Target, an archaeal Lrp/AsnC family transcriptional regulator: MAMAYVLINSEVGKETEVIKQLKEMEEVKEVHFVYGVYDVIAKVETKDVKELKEVVIAKIRKLEYVKSTLTMIVMES

Starting design, a 79-residue minibinder: GEEPEIIFAIFKDGNYYLFIRFRAKNGEEVSLAVVYDPSKDKLMIAAPNDVNDKETIEEAKKAGKKALKEFLEALKKLQ

In silico complex, binder last:
Amino acid sequence: MAMAYVLINSEVGKETEVIKQLKEMEEVKEVHFVYGVYDVIAKVETKDVKELKEVVIAKIRKLEYVKSTLTMIVMES
Amino acid sequence: GEEPEIIFAIFKDGNYYLFIRFRAKNGEEVSLAVVYDPSKDKLMIAAPNDVNDKETIEEAKKAGKKALKEFLEALKKLQ
């Protein structure tokens, strides 16, 4: 299993629409508003890191109103 | 490394989410997400996927744990 937290910037005023789209994706397990440099944080889980990167590139970055992302992959403690 | 800086923190659905930054020994500034479930005492630390040097990874884990400890101690003082 691979897990990441993806920080997302949205178009101004479209944060709720971005959250709605994220919540409909099976791979997205949690979505929250954040304040500051980013607007939204999403928890993403997939079978492996390859699939995780594909979900970010092919799905999340292509969602309507998503301007940019920062993907942070969970490290074993 | 230098002391980690907490950029933001939220508490949502039983978890603390901290976004932090620290400067690694190699001179790079590293961003981290720290997610802590206090009910299970479970800590997860996440870093950008271009952070792959073993020394920097260990520094990041230490920075995340330190930032969480300091954050929780600060919260106790506000209570």

The site is mostly β-sheet. Binder strand 4 pairs with the backbone of target Ile73 and Met75, while binder side chains cover target Tyr5, Leu7, Val34, Met72 and Val74. Polar target residues, including His32 and Lys53, border this largely hydrophobic surface. All structures and binding effects described here are computed, and none comes from experiment.

## Mutant 1

Problem: How does P48A + K61I compare with the starting design?

Solution: P48A + K61I ranks lower, so the start remains the running best. Binder Pro48 in strand 4 originally rests on target Met72, and Lys61 in the binder's helix on target Met75. The mutant cannot be placed reliably, leaving the cause open.

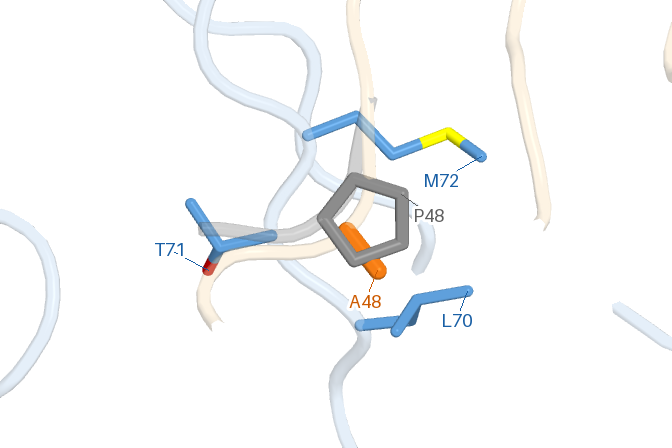
P48A near target Leu70, Thr71 and Met72, with the old side chain gray, the new one orange and target residues blue. The close-ups each come from a single predicted structure, whose polar contacts are dashed; the text counts only contacts that most of the models share.

## Mutant 2

Problem: What follows from K12R + P48A?

Solution: K12R + P48A is a predicted loss. Arginine keeps the charge of binder Lys12, which lies against target His32 from strand 1, but has a broader tip. Its placement is uncertain, and its effect is inseparable from that of P48A.

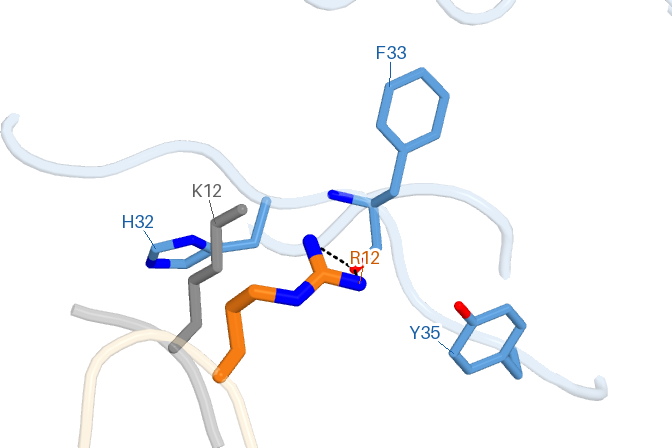
K12R beside target His32, Phe33 and Tyr35.

## Mutant 3

Problem: How does L43T + I45E + A47V + I57F fare?

Solution: These mutations are expected to reduce affinity. Binder Ile45, Ala47 and Ile57 all contact target Met75, while binder Leu43 is peripheral. Adding charge and bulk around the methionine may disturb its packing, though no dependable model confirms this.

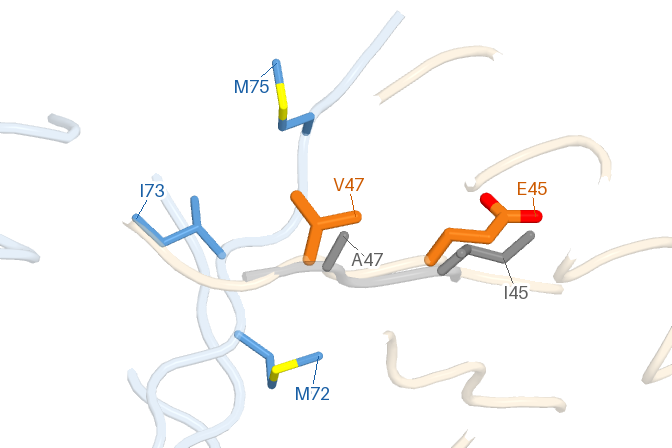
A47V and I45E with target Met72, Ile73 and Met75.

## Mutant 4

Problem: Where does F8I + L32W + V35L + N49G rank?

Solution: It ranks far lower. In the running best, binder Phe8 meets target Val34, binder Val35 meets target Tyr5, and binder Asn49 meets target Lys53 and Ile73. Reshaping these contacts while enlarging the binder's marginal Leu32 could spoil the fit, but the new arrangement is unresolved.

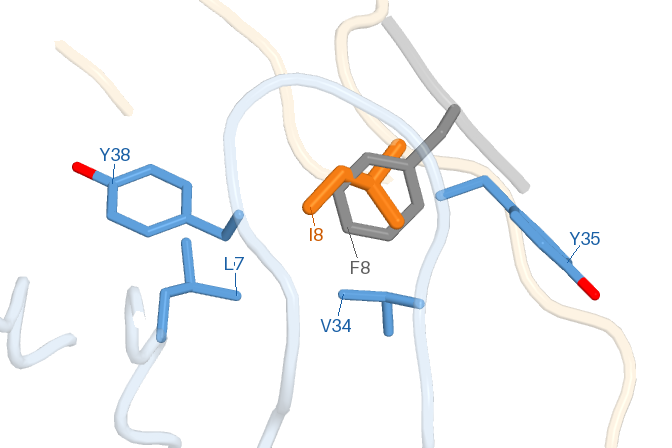
F8I among target Leu7, Val34, Tyr35 and Tyr38.

## Mutant 5

Problem: What is the effect of I10W + S31Q + L32G + L43V?

Solution: The result is a predicted loss, with no trustworthy bound structure. All four original residues only graze the target, so their contacts explain little. Glycine generally forms strands poorly and might weaken binder strand 3.

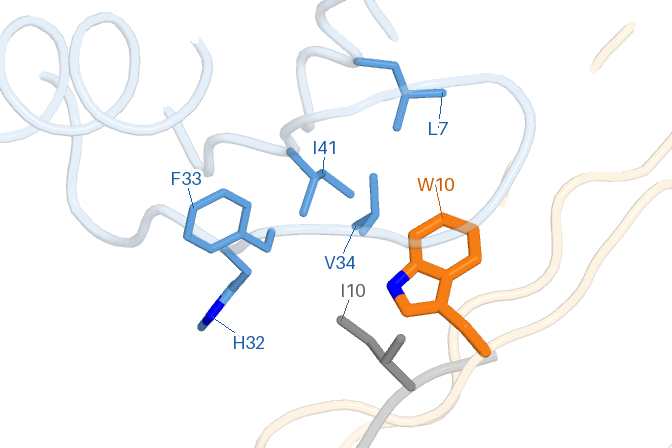
I10W near target His32, Phe33 and Val34.

## Mutant 6

Problem: How does F8L + F19D change the prediction?

Solution: F8L + F19D is expected to reduce affinity. Binder Phe19 reaches from strand 2 to target Leu7, Leu70 and Met72, a greasy patch where burying aspartate would probably be costly. F8L also changes the partner of target Val34, and neither new side chain can be located confidently.

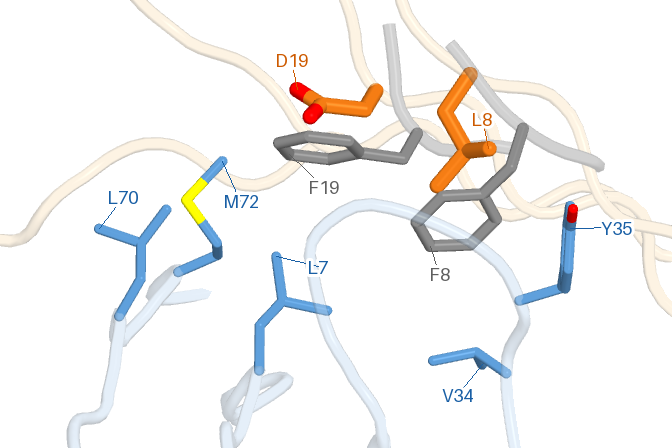
F19D and F8L with target Leu7, Val34, Leu70 and Met72.

## Mutant 7

Problem: What happens with L32F + L43V + I45L + N49I?

Solution: This combination ranks lower, and its docking is uncertain. Binder Ile45 pairs with target Met75, and leucine favors strands less than isoleucine does. N49I also removes a polar group beside target Lys53. Either could contribute, as could the two peripheral mutations.

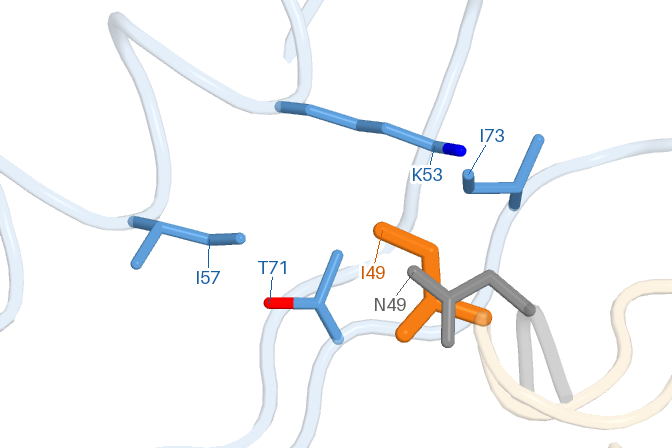
N49I beside target Lys53, Thr71 and Ile73.

## Mutant 8

Problem: How does D13N + L43Y compare with the running best?

Solution: D13N + L43Y ranks about level and is not kept. Replacing residues that hardly reach the target, binder Asn13 hydrogen-bonds to target His32, and binder Tyr43 to target Glu76. However, binder Tyr17 loses its hold on that histidine, so the changes may cancel.

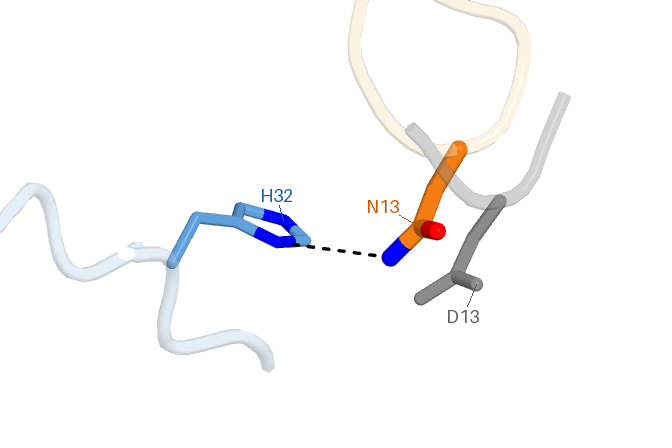
D13N next to target His32.

## Mutant 9

Problem: What does D13L + I45L do?

Solution: D13L + I45L brings a predicted loss. A binder loop near target His32 becomes more hydrophobic, and strand 4 loses a β-branched side chain against target Met75. Without a reliable complex, neither mutation can be singled out.

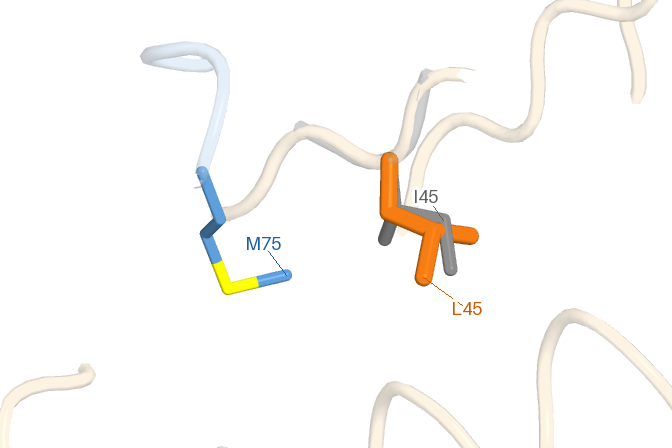
I45L next to target Met75.

## Mutant 10

Problem: Where does F8I + D13V + M44S + I57E land?

Solution: It ranks lower, with no settled binding geometry. Binder Met44 spans target Met3, Tyr5 and Val74, which serine is probably too short to do. I57E also puts charge where the binder's helix covers target Met75.

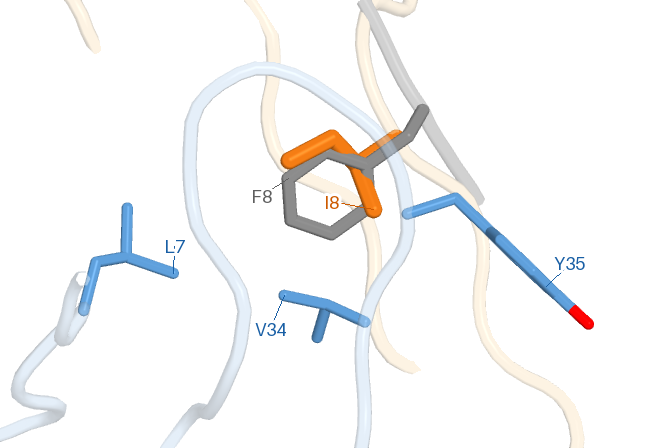
F8I with target Leu7, Val34 and Tyr35.

## Mutant 11

Problem: What is expected of A47W + P48L?

Solution: A47W + P48L is a large predicted loss. Binder Ala47 shares backbone hydrogen bonding with target Ile73, and binder Pro48 sits on target Met72. Larger side chains might push the paired strands apart, although the model is too uncertain to show it.

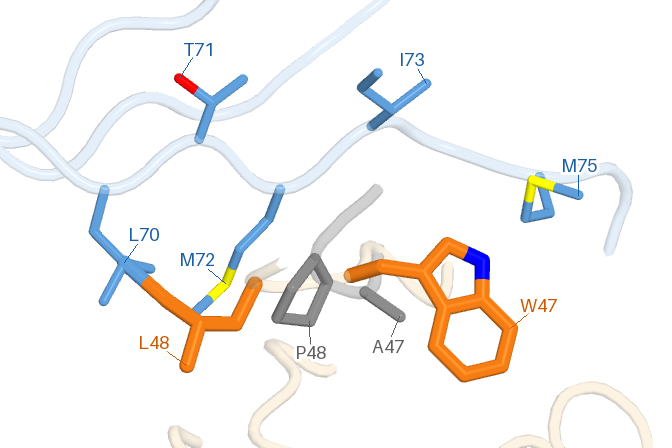
A47W and P48L along target Leu70 to Ile73 and Met75.

## Mutant 12

Problem: How does I10W + A47W fare?

Solution: I10W + A47W is expected to reduce affinity. Binder Ile10 only skims target His32 to Val34, while binder Ala47 nestles against target Met75. No clear binding mode emerges, but crowding at position 47 would fit both this mutant and the previous one.

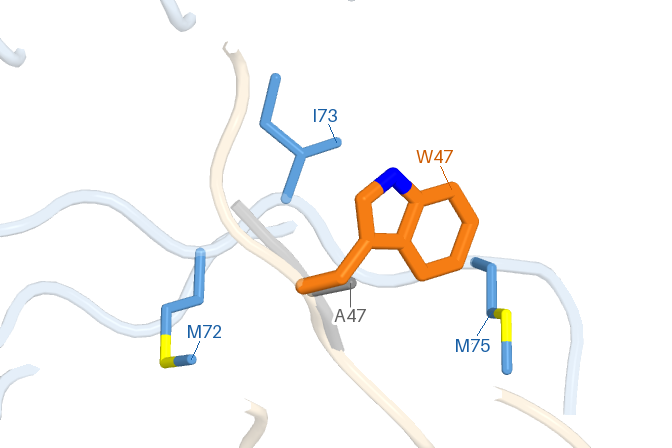
A47W with target Met72, Ile73 and Met75.

## Mutant 13

Problem: What follows from F8E + M44E + N49D + K65R?

Solution: F8E + M44E + N49D + K65R ranks far higher and becomes the running best. Binder Glu8 trades the ring's contact with target Val34 for contact with target Gly36 and a hydrogen bond to the Val37 backbone. Binder Glu44 gives up target Met3, stays against Tyr5 and Val74, and adds a hydrogen bond to Tyr5. Binder Asp49 forms a salt bridge with target Lys53, while position 65 has no lasting contact before or after.

Elsewhere, binder Lys12 bonds to the backbone of target Phe33, and binder Tyr17 and Phe19 shed some contacts. The acids plausibly satisfy polar groups around the hydrophobic patch, but no single mutation can take the credit.

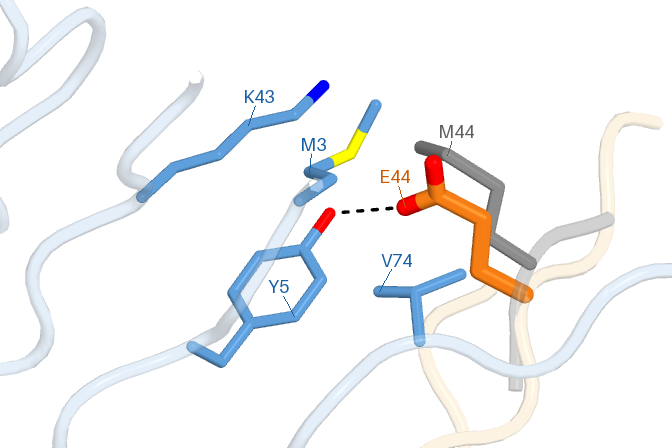
M44E among target Met3, Tyr5, Lys43 and Val74.

## Mutant 14

Problem: What does A47V + P48A do to this running best?

Solution: A47V + P48A is expected to enhance affinity and is carried forward. Binder Val47 keeps the backbone pairing with target Ile73 and gains contact with Met75, while binder Ala48 largely lets go of target Met72. Binder Glu44 now forms a salt bridge with target Lys43, and binder Phe19 reaches target Ile41, though some packing on target Met72 to Val74 disappears.

Adding valine and removing proline may make strand 4 more regular. Each mutation appears earlier in lower-ranked mutants, so the accompanying changes seem to matter.

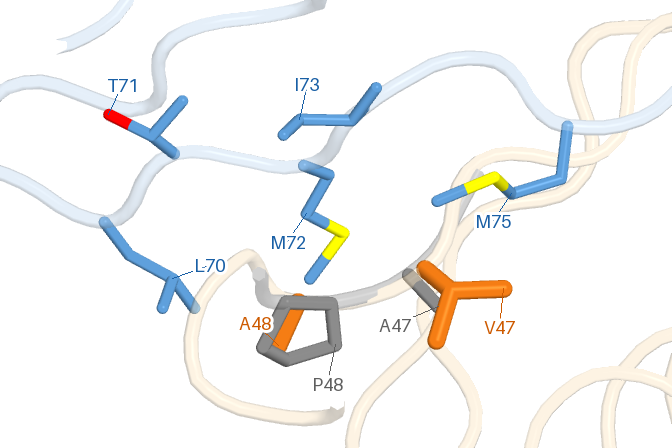
A47V and P48A along target Leu70 to Ile73 and Met75.

## Mutant 15

Problem: Where does I10L + L43M + E44Y + I45E rank?

Solution: This set ranks far lower and is dropped. Binder Tyr44 touches target Met3 and Val74 but lacks the glutamate's bonds to target Tyr5 and Lys43. Binder Glu45 still pairs with target Met75 but loses target Glu76, possibly through charge repulsion. Binder Leu10 retains target Val34 and position 43 is already marginal, so positions 44 and 45 are the likelier causes.

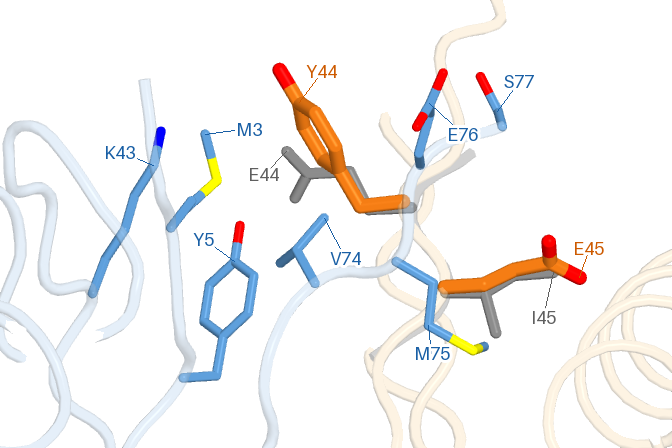
E44Y and I45E with target Tyr5, Lys43, Met75 and Glu76.

## Mutant 16

Problem: What is the effect of D49R + R65H?

Solution: D49R + R65H gives a large predicted loss. In the running best, binder Arg65 now has a salt bridge with target Glu76, which histidine does not replace. Binder Arg49 keeps the backbone pairing with target Thr71 but loses the aspartate's backbone hydrogen bond to target Lys53, whose charge may repel it. Both mutations plausibly worsen the charge match.

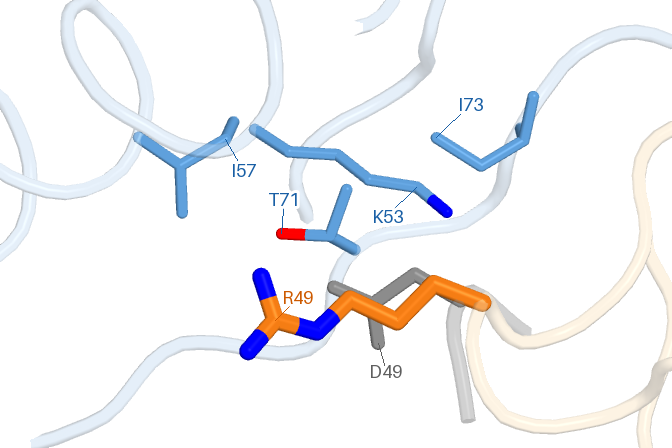
D49R beside target Lys53, Thr71 and Ile73.

## What the target favors

The overall best is mutant 14, which carries F8E + M44E + A47V + P48A + N49D + K65R. It ranks far higher than the start and has a confidently modelled interface.

Final sequence: GEEPEIIEAIFKDGNYYLFIRFRAKNGEEVSLAVVYDPSKDKLEIAVADDVNDKETIEEAKKAGRKALKEFLEALKKLQ

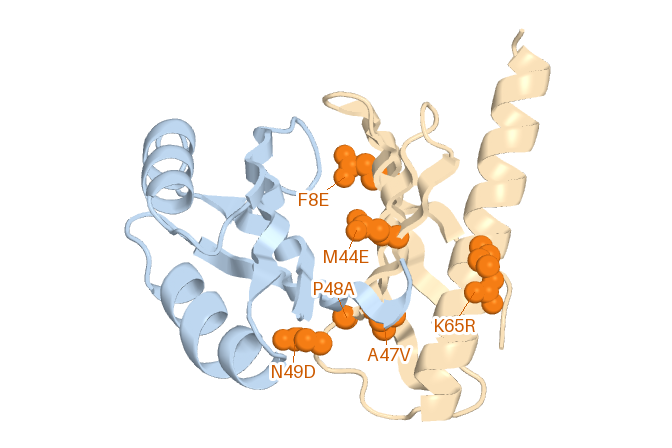
The final complex, with the target pale blue, the binder pale orange and side chains that differ from the start as orange spheres.

The predictions favor a binder whose backbone at positions 45, 47 and 49 pairs with target Thr71, Ile73, Met75 and Glu76. β-branched Ile45 and Val47 suit this binder strand, alongside small Ala46 and Ala48. Hydrophobic cover comes from binder Phe19 on target Leu7 and Ile41, binder Val35 on target Tyr5, and binder Ile57 on target Met75.

Around that core, the models prefer matched polar partners: glutamate at binder position 8 for the target's Val37 backbone, glutamate at 44 for target Tyr5 and Lys43, aspartate at 49 near target Lys53, and arginine at 65 for target Glu76. Binder Lys12, Asp13 and Tyr17 hold target His32.

The predictions disfavor tryptophan at binder positions 10 and 47, acids at 19, 45 and 57, leucine at 45, serine or tyrosine at 44, and arginine at 49. Each of these preferences is inferred from mutations made in combination.